A phenylalanine on one helix of the target, an HTH-type transcriptional regulator from the Asgard group, lies where two helices of a 67-residue minibinder meet it. All structures and binding effects described here are computed, not measured.

Target sequence: MSEIIDDSQEEIPIVDTIYSIFRDSTRRKILTLLGNMKLTADELTKELGISRPAVEKHLKQMLEIGLIERKADTYPTLKYIYTIPSPGLELLSNVRDSIDTFISSLREEYTRRLENEEQMYVLGMSSKDRYEAIKKSYSSILERLQK

Starting binder: QRFRSLSLRELARRVRRRLFRKYGSRLSILKLLLALFLEEKFEGSENAEDIFEHFERYVEKQIEKQQ

Backbone model:
């Protein structure tokens, strides 16, 4: 088993490739922009404030796996217009839904924990200092989830 | 200077590795990308370890519910 893994399985699975692409904050920002509009590399360069070669390297990586696509516009000069094709849009929608579901789960858990700690304080089972520290901590989590 | 036992990125990496060892191919890309969201959302937060513990339990529950 391990011999097969070492010898024949050095290729990066598509899952690891997709993860690696999404890890970069610039590529995520590009996907956000392309999810709302069609853009050229020049327009992305202006929006992102990084070098044109850096933008094109990011675009190439996403093109190679089919997460984005481009269409040539040849007049007055050649330029490529980038978009997210339907499979990419479906992936991004599924990611958003997954995040929303988890946020709801997390909000429910920390709301429940806060209510339990309030009850323990009212019953004299937790000190005021402990209750206030936990309330501050859990409220901070809940506030981060709304941003 | 700041001192930490684990960076947020390393914490996320360890959680991903544990989940991958336990579930293998049943661990979908959507759940892995959720970990990236958490890294960004809770950067600098004192609660990061607790958040990733909840995330790990959430993922386990989701996968086991599908069986």
């Amino acid at each position: 088993m391990s011999e097969i893994i070492d010898d024949s399985q050095e290729e990066i699975p598509i899952v690891d490739t997709i993860y690696s692409i999404f890890r970069d904050s610039t590529r995520r920002k590009i996907l956000t922009l392309l999810g709302n509009m069609k853009l050229t590399a020049d327009e992305l360069t202006k929006e992102l404030g990084i070098s044109r070669p850096a933008v094109e390297k990011h675009l190439k990586q996403m093109l190679e796996i089919g997460l984005i696509e481009r269409k040539a516009d040849t007049y007055p000069t050649l330029k490529y217009i980038y978009t997210i094709p339907s499979p990419g849009l479906e992936l991004l929608s599924n990611v958003r839904d997954s995040i929303d579901t988890f946020i709801s789960s997390l909000r429910e858990e920390y709301t429940r924990r806060l209510e339990n700690e309030e009850q323990m304080y009212v019953l004299g089972m937790s000190s005021k200092d402990r209750y206030e520290a936990i309330k501050k901590s859990y409220s901070s989590i809940l506030e981060r989830l709304q941003k | 200077q700041r001192f930490r036992s684990l960076s947020l990125r390393e914490l996320a990496r360890r959680v991903r590795r544990r989940l991958f060892r336990k579930y293998g191919s049943r661990l979908s890309i959507l759940k892995l990308l959720l970990a990236l969201f958490l890294e960004e959302k809770f950067e600098g937060s004192e609660n990061a370890e607790d958040i990733f513990e909840h995330f790990e339990r959430y993922v386990e529950k989701q996968i086991e519910k599908q069986q």

That phenylalanine is target F102. Each trial changes the template, meaning the best binder so far, and a change is carried forward only where stated.

Binder F55, in helix 3, rests against target F102. Does F55A favour binding or disfavour it?

Result: It strongly disfavours predicted binding, and no reliable bound arrangement emerges. Alanine probably leaves a gap where the two aromatic rings met.

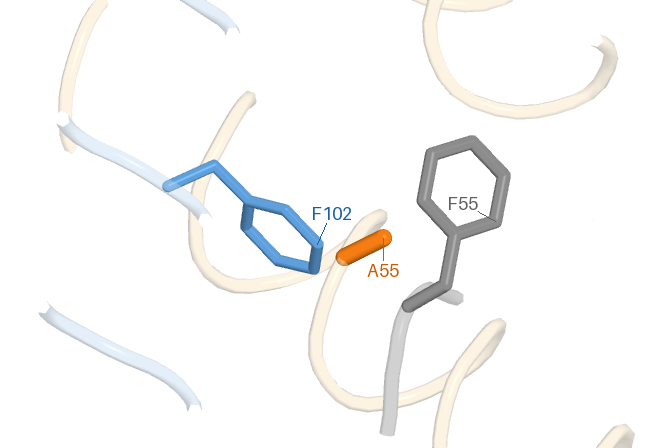
F55A beside target F102, with the old side chain gray, the new one orange and the target blue. Throughout, dashed lines are the polar contacts of just the one model drawn; the discussion ignores those that don't recur across predictions.

Binder I51, in helix 3, nestles among target L106, Y110 and I141. Say we introduce I51W: gain, loss or no real change?

Result: A large predicted loss. The binder can no longer be placed with confidence, suggesting that tryptophan is too bulky for this space.

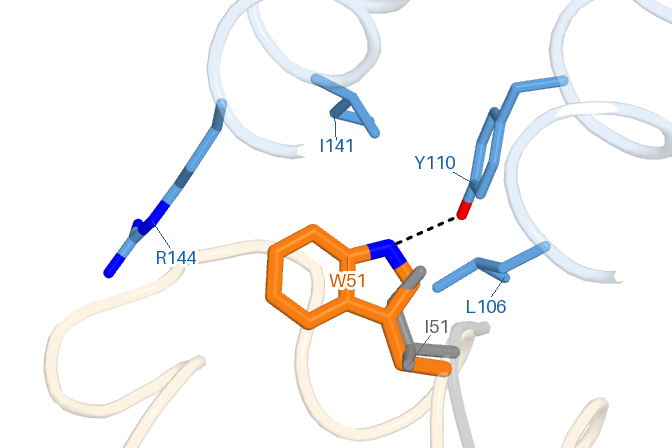
I51W with target L106, Y110, I141 and R144.

Binder F37, in helix 2, touches target I99 and I103. Is F37Y an upgrade over the template?

Result: Yes, a predicted upgrade, and F37Y joins the template. The ring keeps I99, trades I103 for target L145 and hydrogen-bonds to the L145 backbone. The added hydroxyl plausibly anchors it, outweighing contacts lost by binder K41, F42 and S45.

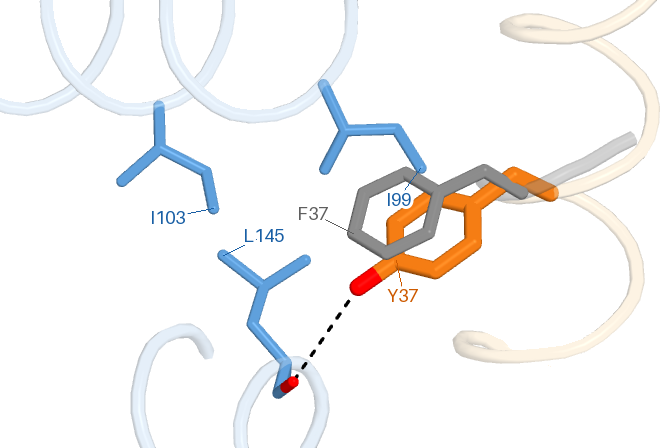
F37Y with target I99, I103 and L145.

Binder L38, in helix 2, lies against target F102. Does L38M retain, exceed or fall short of the template's binding?

Result: It is predicted to fall far short. Methionine still reaches F102, but packing shifts nearby, with binder Y37 leaving target L145 and binder F42 leaving target I141. Branched leucine may brace this region better than a flexible chain.

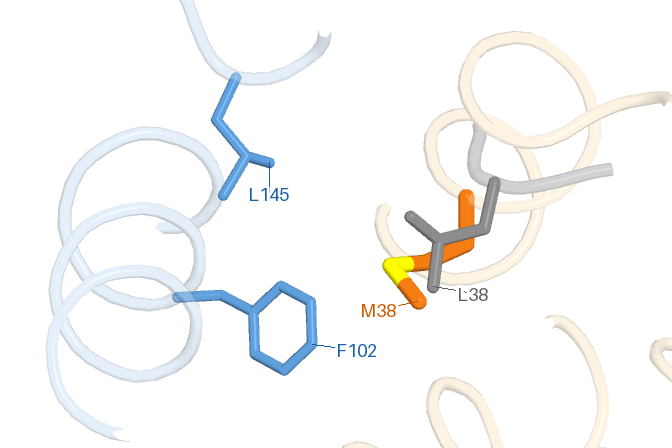
L38M with target F102 and L145.

Binder Y37 touches target I99 and L145 and bonds to the latter's backbone. Should Y37R worry us or reassure us?

Result: Worry us, as binding is predicted to worsen greatly, with no dependable docking. Arginine can donate hydrogen bonds too, but its charge probably sits poorly among hydrophobic neighbours that accept either aromatic ring.

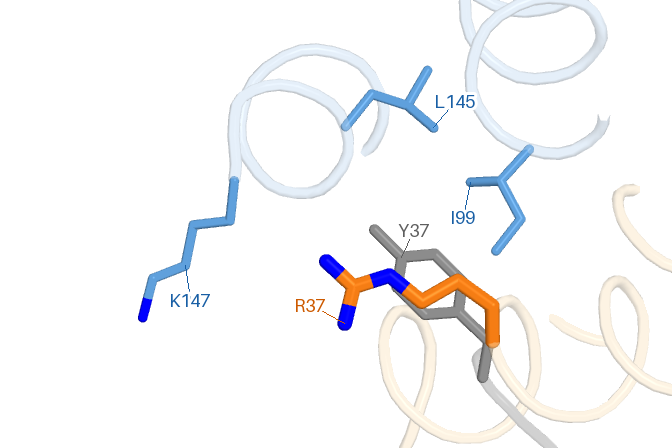
Y37R with target I99, L145 and K147.

Binder L27, in the loop before helix 2, has no consistent contact with the target. Does L27K do anything to binding?

Result: Yes, it sharply weakens predicted binding and leaves the binder's placement uncertain. Contacts do not explain this, though leucine might support the binder's own fold.

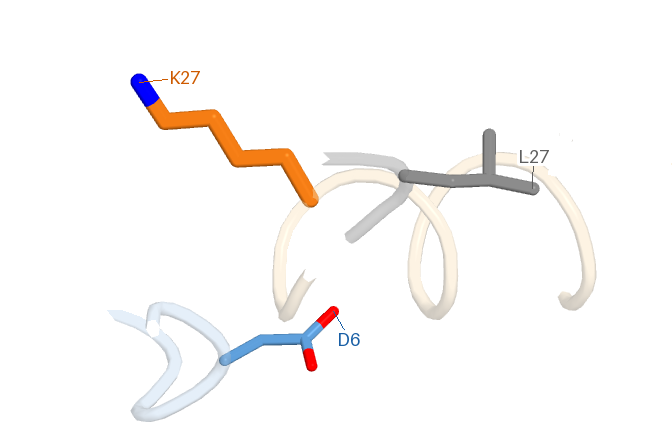
L27K, overlaid on the earlier design's pose, with target D6.

Binder E39, in helix 2, only grazes target R23 in the template. Does E39D favour binding or disfavour it?

Result: It heavily disfavours modelled binding, and no convincing complex forms. Aspartate keeps the charge but may be too short to reach R23, although so faint a contact hardly explains so large a loss.

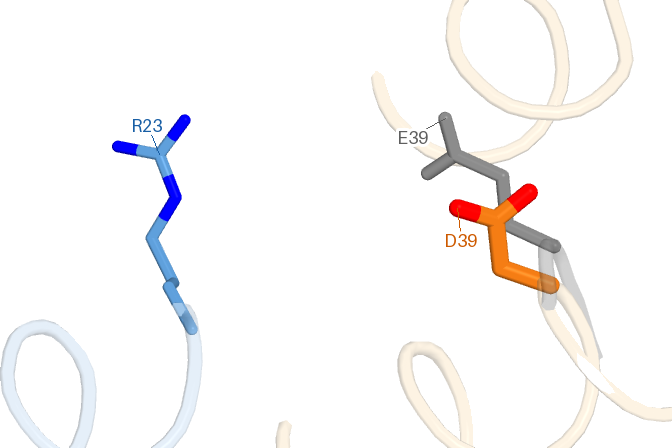
E39D with target R23.

Two binder loop residues come next: G24 has no lasting target contact, while the backbone of E43 hydrogen-bonds to target R144. With G24S+E43Q, is there a gain, a loss or no real change?

Result: A large computed loss. S24 gains no steady partner and Q43 keeps the bond, but binder F42 and I51 both leave target I141. Losing glycine's flexibility or the negative charge near R144 could be responsible, and this trial cannot separate them.

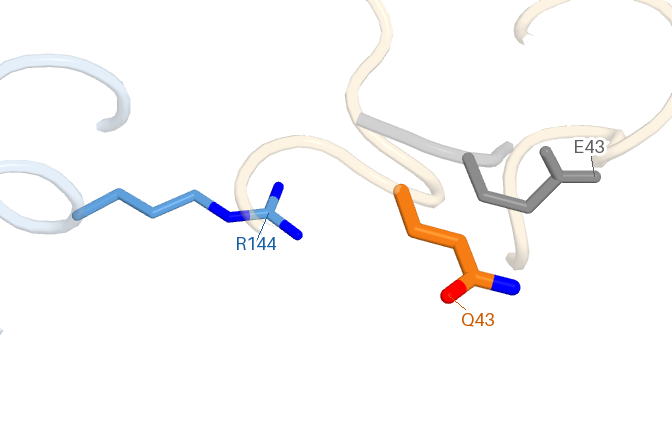
E43Q with target R144.

Binder L32, in helix 2, touches target Y19, while loop residue N47 hydrogen-bonds to target S140 and touches I141. Is L32Y+N47L an upgrade?

Result: No, it is a steep predicted downgrade. Y32 meets target V15 instead of Y19, and L47 spreads over target Y110, S137, Y138 and I141 without the hydrogen bond. Wider contact apparently fails to replace what is lost, though either change could be at fault.

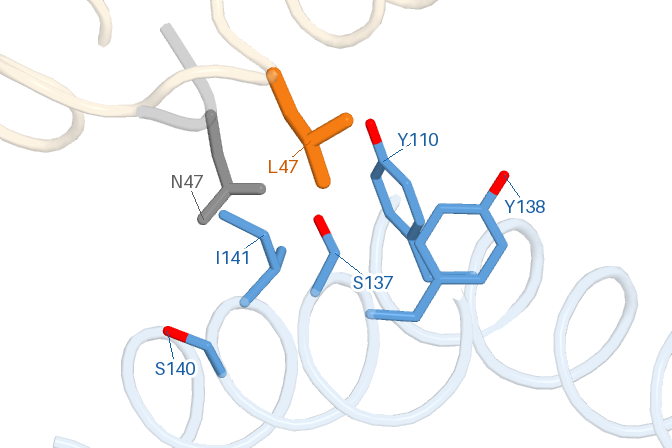
N47L with target Y110, S137, Y138, S140 and I141.

In helix 2, binder L30 meets target N94 and V95, and binder L38 meets target F102. Does L30Y+L38H retain, exceed or fall short of the template's binding?

Result: It falls far short in the prediction, which finds no trustworthy fit. Tyrosine may crowd its site, histidine may be too polar beside F102, or both.

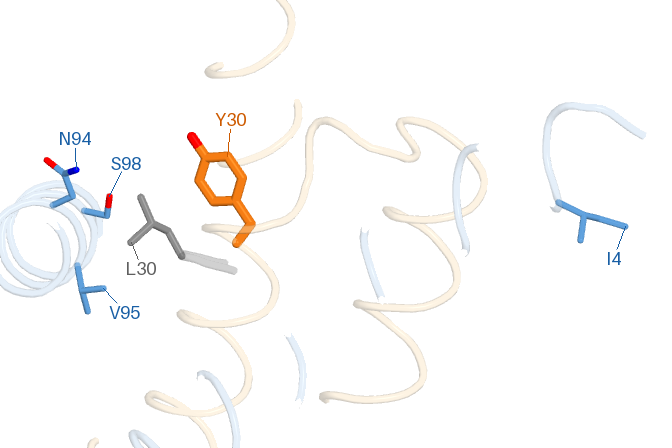
L30Y with target I4, N94, V95 and S98.

Binder L34, in helix 2, presses against target I99 and F102. Is L34Q cause for concern or for hope?

Result: Concern, since predicted binding is much worse. Glutamine keeps F102 and hydrogen-bonds to the side chain and backbone of target S98, but loses I99. Binder H54 also parts from target F102 and S105. The new polar bonds seem a poor exchange for hydrophobic packing.

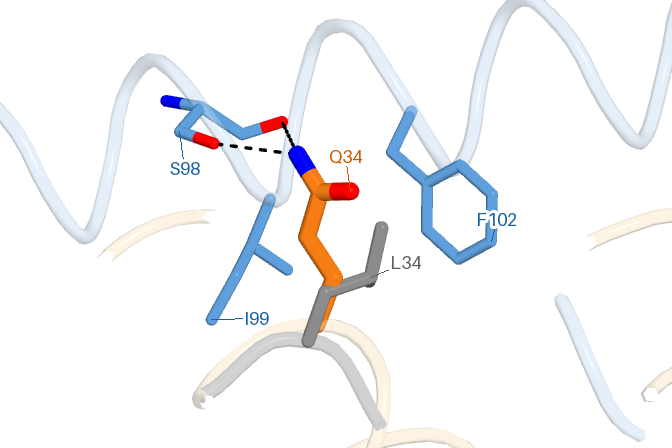
L34Q with target S98, I99 and F102.

Binder K41, late in helix 2, touches target K147 and bonds through its own backbone to target R144. Does K41D affect binding at all?

Result: Yes, it greatly weakens computed binding. The backbone bond survives, but the K147 contact goes, as does the bond from binder E43 to R144. Despite the positive charges nearby, aspartate may be too short, and it generally suits helices less well.

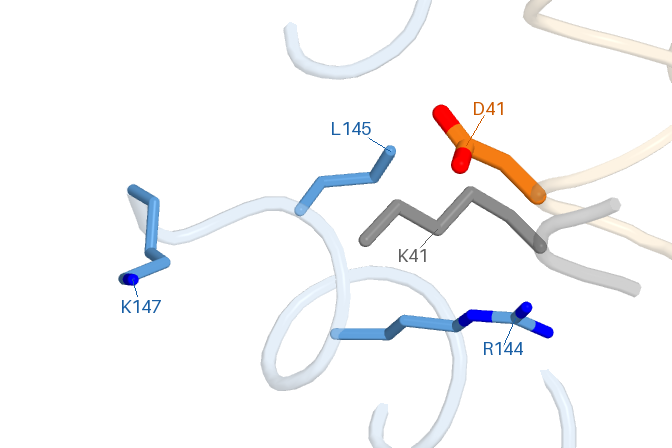
K41D with target R144, L145 and K147.

Binder H54, in helix 3, contacts target F102, L106 and E109 and hydrogen-bonds to S105. Does H54F favour binding or disfavour it?

Result: It favours predicted binding, and H54F joins the template. Phenylalanine touches the same residues without the hydrogen bond, and binder I51 moves from target I141 to F102. A nonpolar ring probably suits F102 and L106 better, even though binder D50 loses its links to target Y110 and R113.

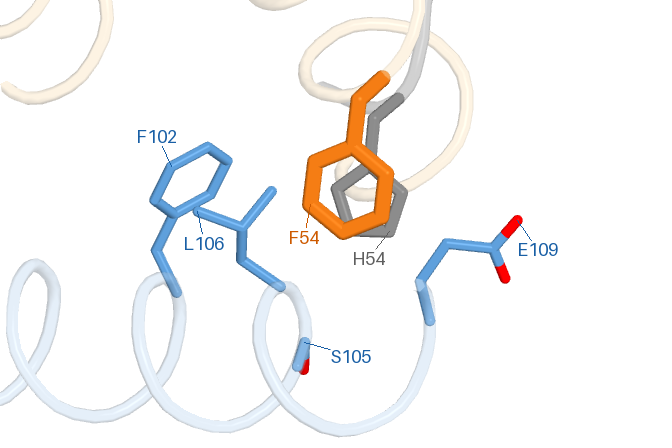
H54F with target F102, S105, L106 and E109.

Binder F55 still leans on target F102, now with F54 as its neighbour. Say we make F55A in this template: gain, loss or no real change?

Result: A large predicted loss. Alanine touches F102, but the binder shifts and loses hydrogen bonds to target Y19 and R144. The neighbouring ring apparently cannot stand in for F55.

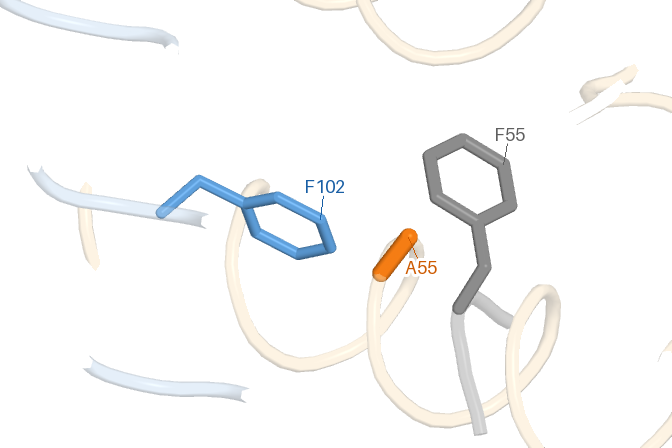
F55A with target F102.

Binder K41 now hydrogen-bonds to the backbone of target K147, besides touching that residue and keeping its backbone bond to target R144. Is K41L an upgrade?

Result: No, it is a major predicted downgrade. Leucine keeps only the R144 bond. Since aspartate also loses K147, lysine's long reach and amino tip are probably what this position needs.

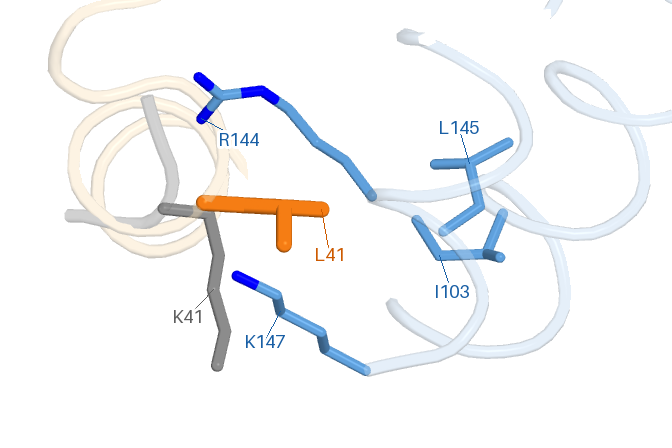
K41L with target I103, R144, L145 and K147.

Binder F20, in helix 1, has no persistent target contact, and D50, in helix 3, just brushes target S137. Does F20R+D50E retain, exceed or fall short of the template's binding?

Result: It is predicted to exceed it, and both changes enter the template. R20 forms a salt bridge with target D16, while E50 hydrogen-bonds to target Y110 and S137 and touches I141. A complementary charge and a longer reach are both plausible benefits, but neither is tested alone.

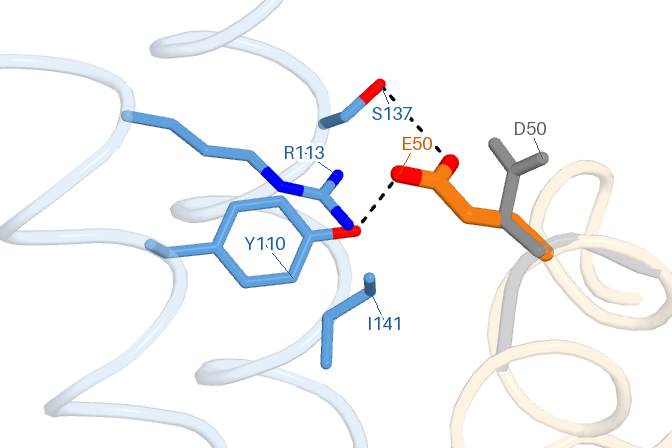
D50E with target Y110, R113, S137 and I141.

Binder N47, in the loop before helix 3, bonds to target S140 and touches I141. Should N47P worry us or reassure us?

Result: Worry us, as binding is predicted to worsen, though less than in the earlier losses. Proline keeps I141 but loses the S140 bond, and hydrogen bonds from binder Y37 to target L145 and binder E50 to target S137 also vanish. Leucine forfeits the S140 bond too, which suggests that it matters.

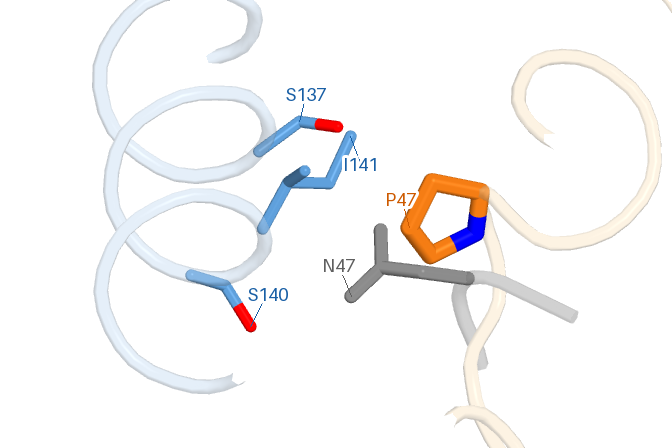
N47P with target S137, S140 and I141.

In helix 2, binder L32 rests on target Y19, and binder L34 on target I99 and F102. Does L32M+L34A do anything to binding?

Result: Yes, it severely weakens modelled binding. M32 only skims Y19, and A34 keeps F102 but loses I99. That echoes L34Q and hints that reaching I99 matters, although L32M may share the blame.

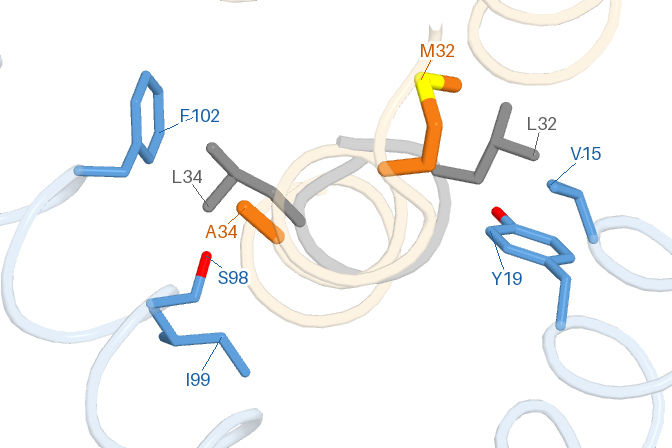
L32M+L34A with target V15, Y19, S98, I99 and F102.

Binder I29, early in helix 2, sits against target V15, I18 and Y19. Does I29L favour binding or disfavour it?

Result: Neither, it seems, as predicted binding is about the same, and the template keeps I29. Leucine holds V15 and I18 but lets go of Y19, perhaps at little cost because other binder residues cover that ring.

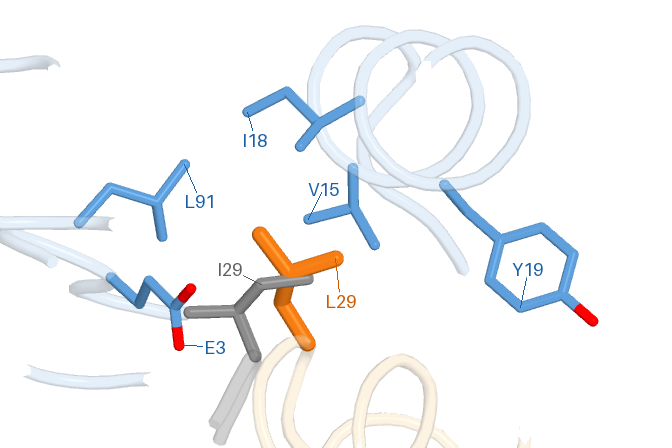
I29L with target E3, V15, I18, Y19 and L91.

The best design overall carries F20R+F37Y+D50E+H54F. It is predicted to bind far better than the starting binder, with a confidently modelled interface.

Final binder: QRFRSLSLRELARRVRRRLRRKYGSRLSILKLLLALYLEEKFEGSENAEEIFEFFERYVEKQIEKQQ

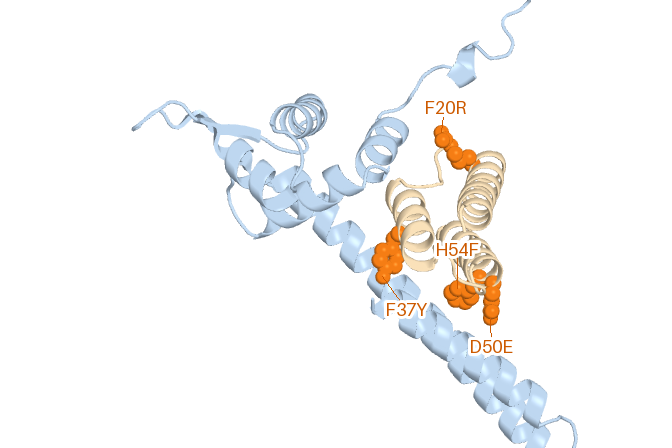
The final complex, with the target pale blue, the binder pale orange and side chains that differ from the start as orange spheres.

For this target, the predictions favour a close hydrophobic fit around its F102, supplied by binder L34, L38, I51, F54 and F55. Binder position 37 does best with tyrosine, which both touches target I99 and bonds to the L145 backbone. Near target Y19, the favoured binder keeps L32, while position 29 accepts isoleucine or leucine.

Around that core, the predictions favour polar side chains that reach their partners: binder K41 to target K147, binder N47 to target S140 and, tested only together, binder R20 to target D16 and binder E50 to target Y110 and S137. They disfavour shrinking binder F55, putting tryptophan at 51, methionine at 38, glutamine at 34 or arginine at 37, and shortening E39. They also argue for keeping binder L27, even though it has no steady contact with the target.